The target is a DRBM domain-containing protein from Trametes, possibly just one domain of it.

Target sequence: MANNGGTVELNNYLQARGLVPMLSWEDKPDGPRHETRWISQCKIGGEVLGTGTGPKLNVARDAAANEALVVLHARDANPETEDGGDAKTAVPEPATSGLRDSPEDRSTFR

Starting minibinder: SKDEYLEILQKAIAEVANESDDPEEMAELIIKKYGKKKMKKIVDNLQDVFDDDDDDDIEVFQVWKALKKKLS

This is the structural model for those sequences.
Amino acid sequence: MANNGGTVELNNYLQARGLVPMLSWEDKPDGPRHETRWISQCKIGGEVLGTGTGPKLNVARDAAANEALVVLHARDANPETEDGGDAKTAVPEPATSGLRDSPEDRSTFR
Amino acid sequence: SKDEYLEILQKAIAEVANESDDPEEMAELIIKKYGKKKMKKIVDNLQDVFDDDDDDDIEVFQVWKALKKKLS
């Protein structure tokens, strides 16, 4: 599909999920004025998912996008983690939905 | 100052990077967005930054050369 990889493939990935508006870039020049290179961060919803560098902005962005795609593909393969930052919130709902004091529990057993 | 002019050029490149990666097309888009007078001032004030010392694979230099060509 995306033969360029990088930003093209990332954009296609996000379009399929309706997430393109969440994509943002932070691009920062680096190095001497006459040899400025780029450091780019690929952000989804404000979260940095990848970082890249290069002599051209699109090279830096492609590298960052490739790193972000690794993260995003890992999330698709393992949706239980859903995000790279919140793996520690493992059990948001203990078995409280089956409380014995619940009225609906009584509605059938009495 | 030269740092300010360079920053404007770098920002302009970042703004058009989604539309093109060809320095000639990027230069046209930048001129359209910022205007010939402003960009000529910037390009002229960066002349001593981009002399013979620059590597041709550096995007900022390539776009500066394209702008200079179009604004000369």

Every structure and every effect on binding described here is a computational prediction, not a measurement.

## Design 1: Ala17Gln + Val49Ala

Binder Ala17, in helix 1, rests against target Leu57, and binder Val49, in helix 3, against target Arg33 and His34. The predicted effect of changing both is strongly unfavorable. The variant has no reliable docked position, so contacts cannot show which change is responsible. The starting sequence remains the incumbent, the best design so far and the base for the next.

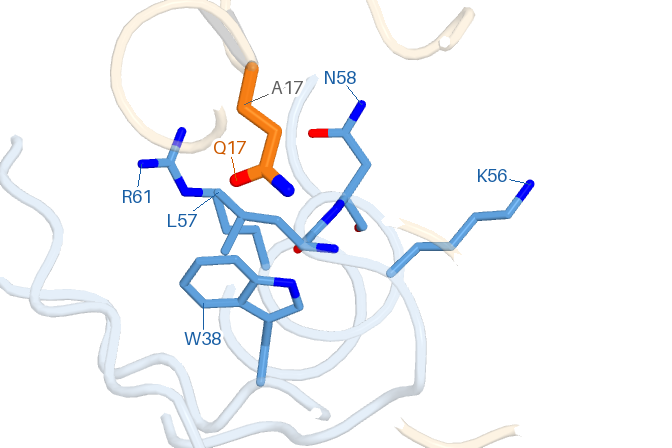
Ala17Gln overlaid on the earlier pose, with the old side chain gray, the new one orange, and target Trp38, Lys56, Leu57, Asn58 and Arg61 blue. In every panel, a dashed line is a polar contact in that particular model; the description keeps to bonds found in a majority of the models.

## Design 2: Asp21Ser + Glu59Leu

Binder Asp21, in a loop, touches target Asn58. Binder Glu59, in helix 4, hydrogen bonds to target Trp38 and the Leu57 backbone, lies against Lys56, and pairs backbone to backbone with Pro55. This variant is expected to bind far more weakly than the incumbent. No dependable pose emerges. Leucine cannot make glutamate's side-chain hydrogen bonds, a plausible cause, though Asp21Ser may contribute.

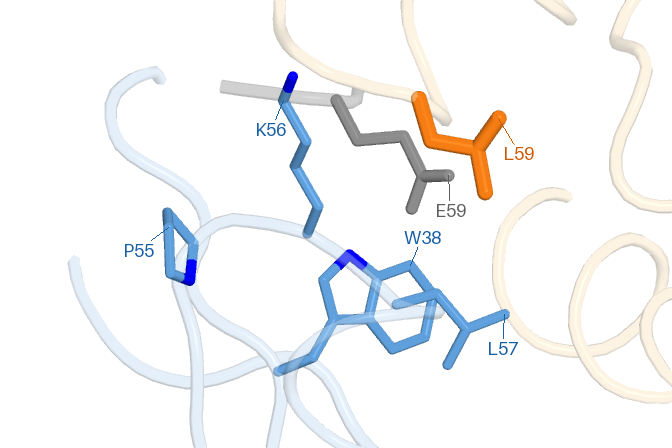
Glu59Leu with target Trp38, Pro55, Lys56 and Leu57.

## Design 3: Lys2Arg + Ile58Ala

Binder Lys2, in helix 1, only grazes target Arg33, while binder Ile58, in a loop, leans on target Glu35. With the incumbent as reference, predicted affinity decreases. The binder's placement becomes uncertain. Trimming isoleucine to a methyl group may remove useful packing, but the two changes cannot be separated.

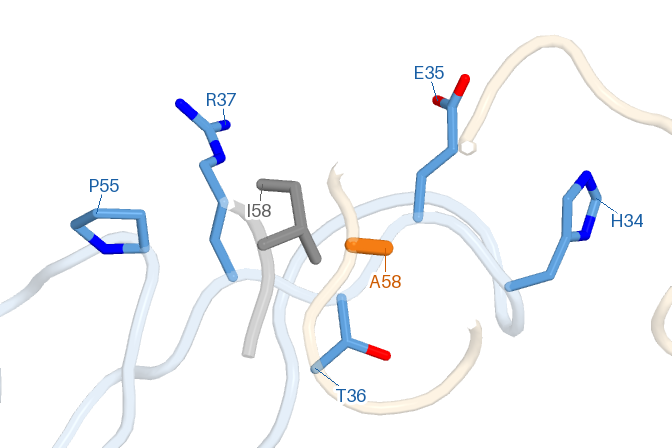
Ile58Ala with target His34, Glu35, Thr36, Arg37 and Pro55.

## Design 4: Asp54Arg

Asp54 sits in an acidic binder loop and contacts target His34. Reversing its charge is predicted to impair binding. There is no trustworthy pose to inspect, though a long, positive side chain may suit the target's Arg33 and His34 loop less well than a short acid.

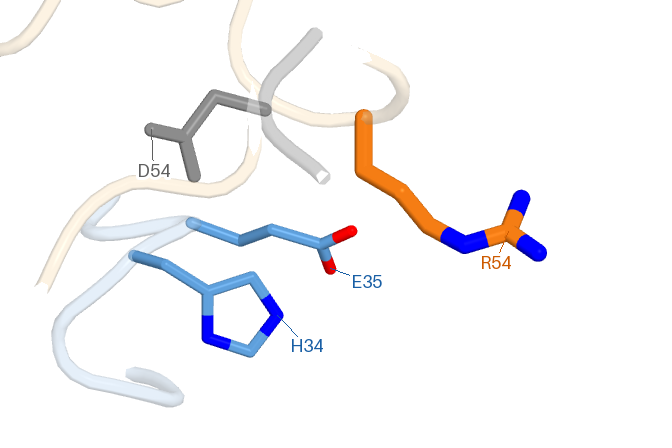
Asp54Arg overlaid on the earlier pose, with target His34 and Glu35.

## Design 5: Ala14Ile

Binder Ala14, in helix 1, scarcely reaches target Asp27, Leu57 and Arg61. With isoleucine, the computed binding call is improved relative to the incumbent. Ile14 packs against target Asp27, Trp38 and Leu57, and binder Gln10 gains packing with target Thr36. The larger hydrophobic side chain probably fills space that alanine leaves empty. Ala14Ile is carried forward.

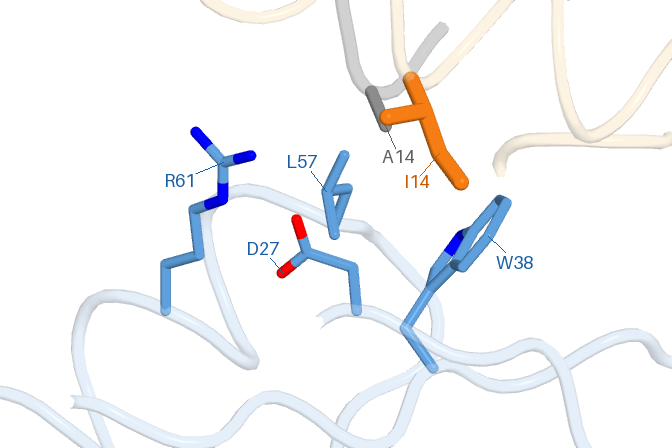
Ala14Ile with target Asp27, Trp38, Leu57 and Arg61.

## Design 6: Glu59Leu

This time binder Glu59, which hydrogen bonds to target Trp38, Pro55 and Leu57, is changed alone. The prediction is strongly unfavorable, with no convincing docked arrangement. Leucine here is therefore damaging even without Asp21Ser, probably because the target's Trp38 ring NH and Leu57 backbone NH need a hydrogen bond acceptor.

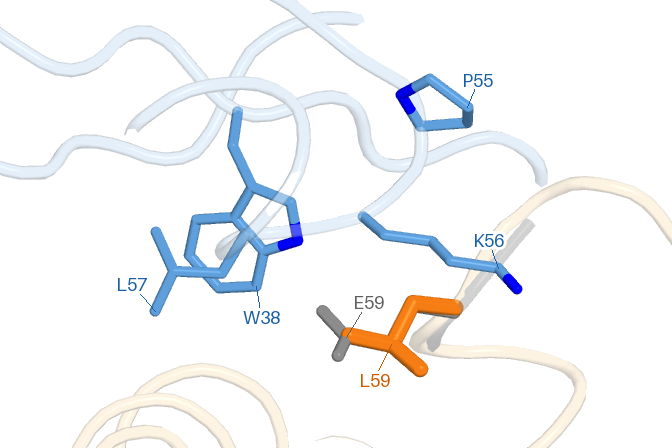
Glu59Leu overlaid on the earlier pose, with target Trp38, Pro55, Lys56 and Leu57.

## Design 7: Glu59Asp

The same binder glutamate, beside target Trp38 and Pro55 to Leu57, is now shortened by one methylene. The variant is expected to bind more strongly than the incumbent. Asp59 keeps all of glutamate's contacts and adds packing against target Trp38, while binder Asp21 gains a hydrogen bond to target Asn58. A shorter acid plausibly makes the same bonds with a snugger fit and less flexibility to lose. Glu59Asp joins Ala14Ile in the incumbent.

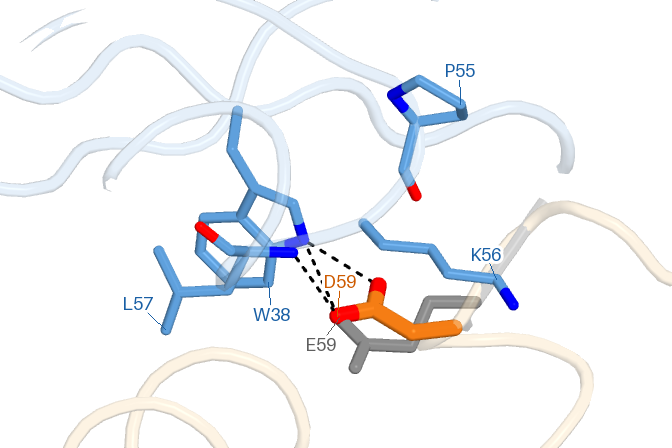
Glu59Asp with target Trp38, Pro55, Lys56 and Leu57.

## Design 8: Leu6Ala

Binder Leu6, in helix 1, lies against target Arg33. After the change to alanine, modelled affinity falls below the incumbent's. Ala6 still touches that arginine, but presumably covers less of its long side chain than leucine does.

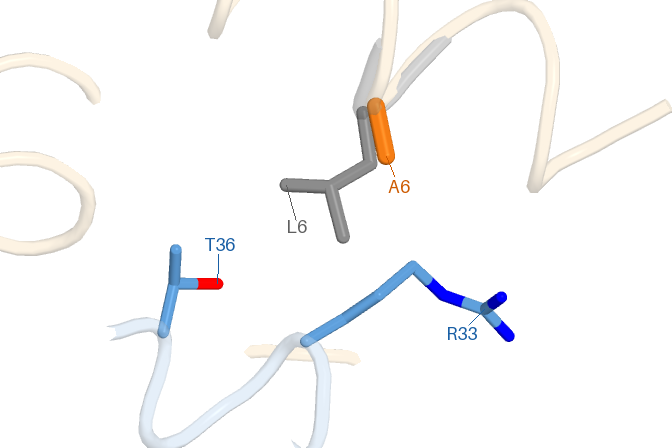
Leu6Ala with target Arg33 and Thr36.

## Design 9: Gln10Ile

Binder Gln10, in helix 1, nestles against target Pro29, Thr36 and Trp38 and hydrogen bonds to Thr36. Isoleucine here is predicted to impair binding. It keeps the target Pro29 and Trp38 contacts but loses Thr36, and binder Val49 comes away from target His34. The site seems to need glutamine's polar tip as well as its packing.

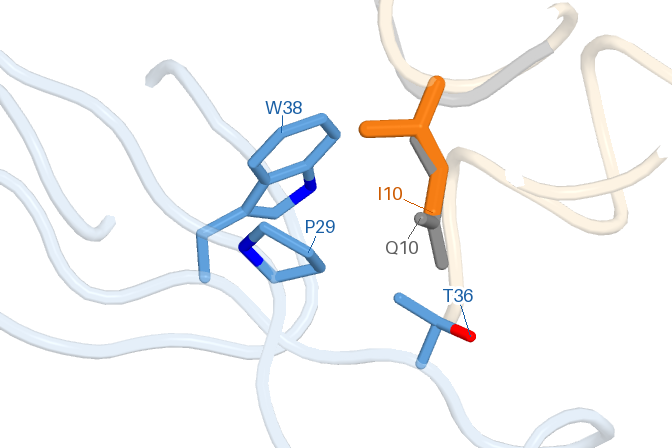
Gln10Ile with target Pro29, Thr36 and Trp38.

## Design 10: Leu6Glu

An acid now replaces the binder leucine that lies along target Arg33. Computed binding is greatly weakened relative to the incumbent. Glu6 both contacts Arg33 and forms a salt bridge with it, but binder Phe50 loses its contact with target His34. The new charge pair apparently cannot repay the loss of hydrophobic packing around this target loop.

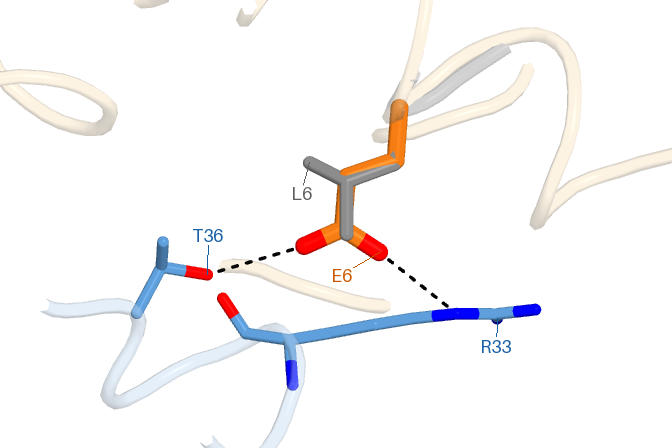
Leu6Glu with target Arg33 and Thr36.

## Design 11: Lys2Glu + Asp53Glu

Binder Lys2 just brushes target Arg33, and binder Asp53, in the acidic loop, has no steady partner on the target. The pair has essentially no predicted effect. Glu2 forms a salt bridge with target Arg33, and Glu53 skims target His34. Salt bridges at an interface's edge often add little because water competes for the charges, which may apply here. The incumbent stays.

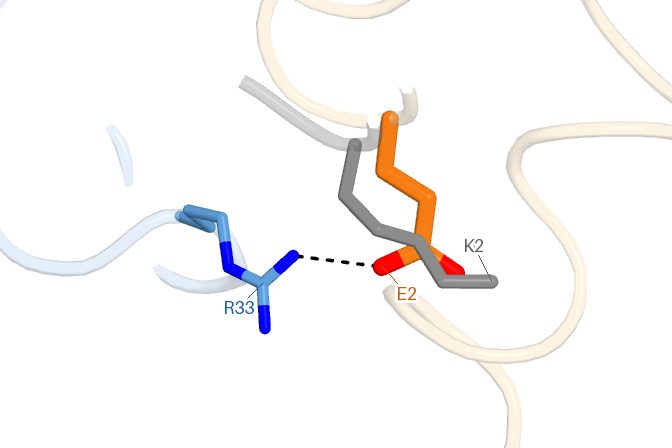
Lys2Glu with target Arg33.

## Design 12: Phe50Tyr + Asp53Glu

Binder Phe50, in helix 3, presses against target His34, while binder Asp53 makes no lasting target contact. This variant is predicted to show stronger binding than the incumbent. Tyr50 keeps the His34 contact, and Glu53 sits near target Glu35, a like charge. These contacts do not explain the gain. Design 11 hints that tyrosine matters more, but neither change is tested alone. Both are carried forward.

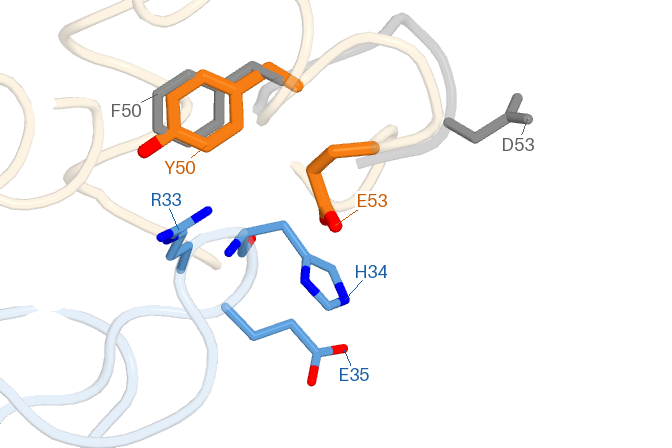
Phe50Tyr + Asp53Glu with target Arg33, His34 and Glu35.

## Design 13: Ala17Val + Asp59Ile

In the incumbent, binder Ala17 makes only glancing contact with target Leu57 and Arg61, whereas binder Asp59 hydrogen bonds to target Trp38, Pro55 and Leu57. Predicted affinity drops steeply, and the binder cannot be placed with confidence. Losing the carboxylate is the likelier cause, given Design 6, although Val17 could share the blame.

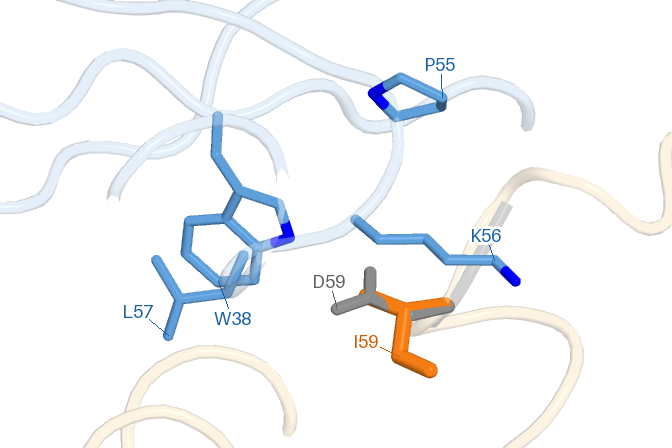
Asp59Ile overlaid on the earlier pose, with target Trp38, Pro55, Lys56 and Leu57.

## Design 14: Tyr50Gln

Binder Tyr50 sits against target His34. Glutamine in its place is a predicted impairment, and a large one. No reliable pose is found. Since phenylalanine and tyrosine both pack here, the target histidine appears to favor an aromatic partner over a flexible amide.

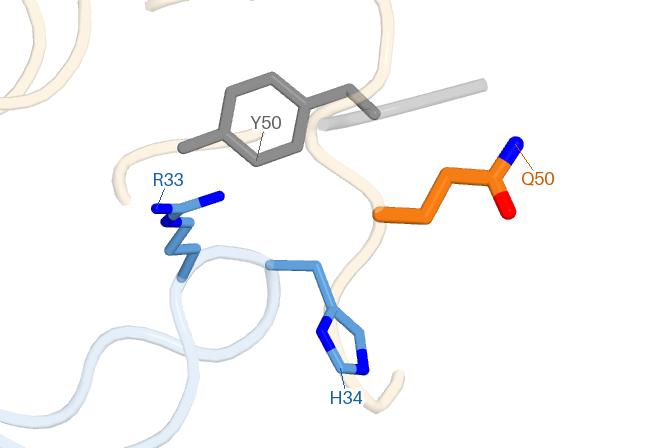
Tyr50Gln overlaid on the earlier pose, with target Arg33 and His34.

## Design 15: Leu6Phe + Asn18Gln

Along helix 1, binder Leu6 contacts target Arg33, and binder Asn18 hydrogen bonds to target Arg61. The computed call is much weaker binding than the incumbent's. Phe6 still meets Arg33, but Gln18 loses the hydrogen bond and hardly touches Arg61. Binder Gln10 also stops packing against target Thr36, while binder Ile58 picks up target Pro55. Either larger side chain might nudge the helix out of position.

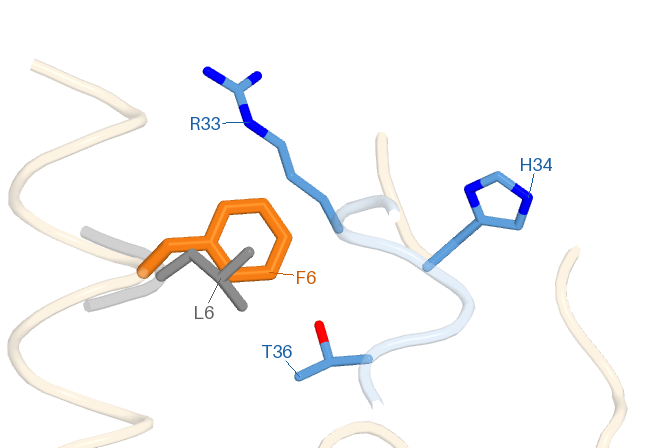
Leu6Phe with target Arg33, His34 and Thr36.

## Design 16: Val49Leu

Binder Val49 is tucked against target Arg33 and His34. With leucine, expected affinity decreases relative to the incumbent. Leu49 touches the same two residues, so the contacts give no explanation. The more compact valine may simply fit better.

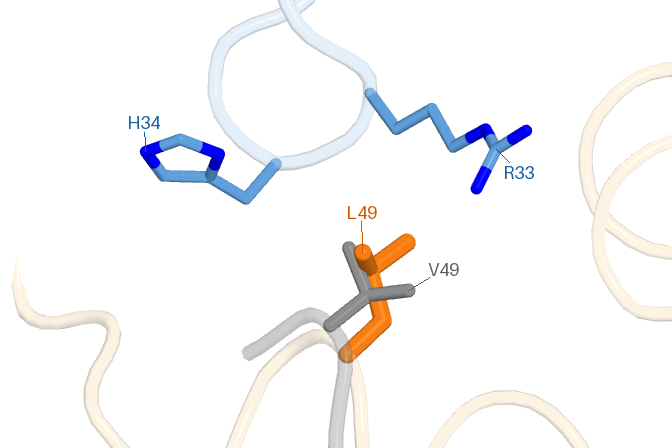
Val49Leu with target Arg33 and His34.

## Design 17: Leu6Ile + Asp59Leu

Binder Leu6 flanks target Arg33, and binder Asp59 engages target Trp38 and Pro55 to Leu57. The modelled effect is strongly unfavorable, and the docking is uncertain. This matches every other hydrophobic replacement at binder position 59, so it says little about Ile6.

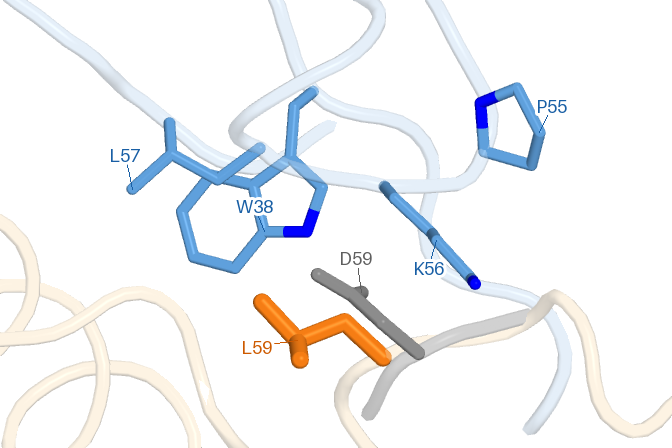
Asp59Leu with target Trp38, Pro55, Lys56 and Leu57.

## What this target wants

The best overall is Design 12, carrying Ala14Ile + Phe50Tyr + Asp53Glu + Glu59Asp. It is predicted to bind far better than the starting minibinder, with a confidently modelled interface.

Final sequence: SKDEYLEILQKAIIEVANESDDPEEMAELIIKKYGKKKMKKIVDNLQDVYDDEDDDDIDVFQVWKALKKKLS

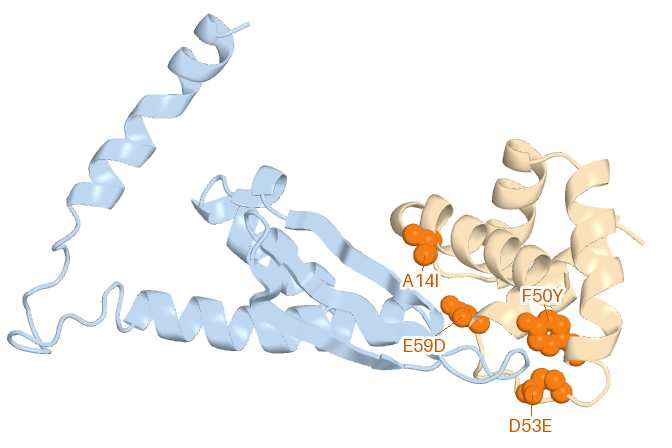
The final complex, with the target pale blue, the binder pale orange, and side chains that differ from the start as orange spheres.

Around target Trp38, the predictions favor an acid at binder position 59, preferably aspartate, to hydrogen bond with that tryptophan and the target's Leu57 backbone. They also favor isoleucine over alanine at binder position 14 for hydrophobic packing, and glutamine at 10 to bond with target Thr36.

At the target's Arg33 and His34 loop, they favor well-fitted packing from the binder: leucine at 6, valine at 49 and an aromatic ring at 50, with aspartate preferred to arginine at 54. The model also pairs binder Asp3 with target Arg33, Asn18 with target Arg61, Asp21 with target Asn58, Ile58 with target Glu35, and Val60 with target Thr36 and Trp38, though none of these is tested alone.

The predictions argue most strongly against a hydrophobic residue at binder position 59, losing the ring at 50, and trading the leucine at 6 for a salt bridge.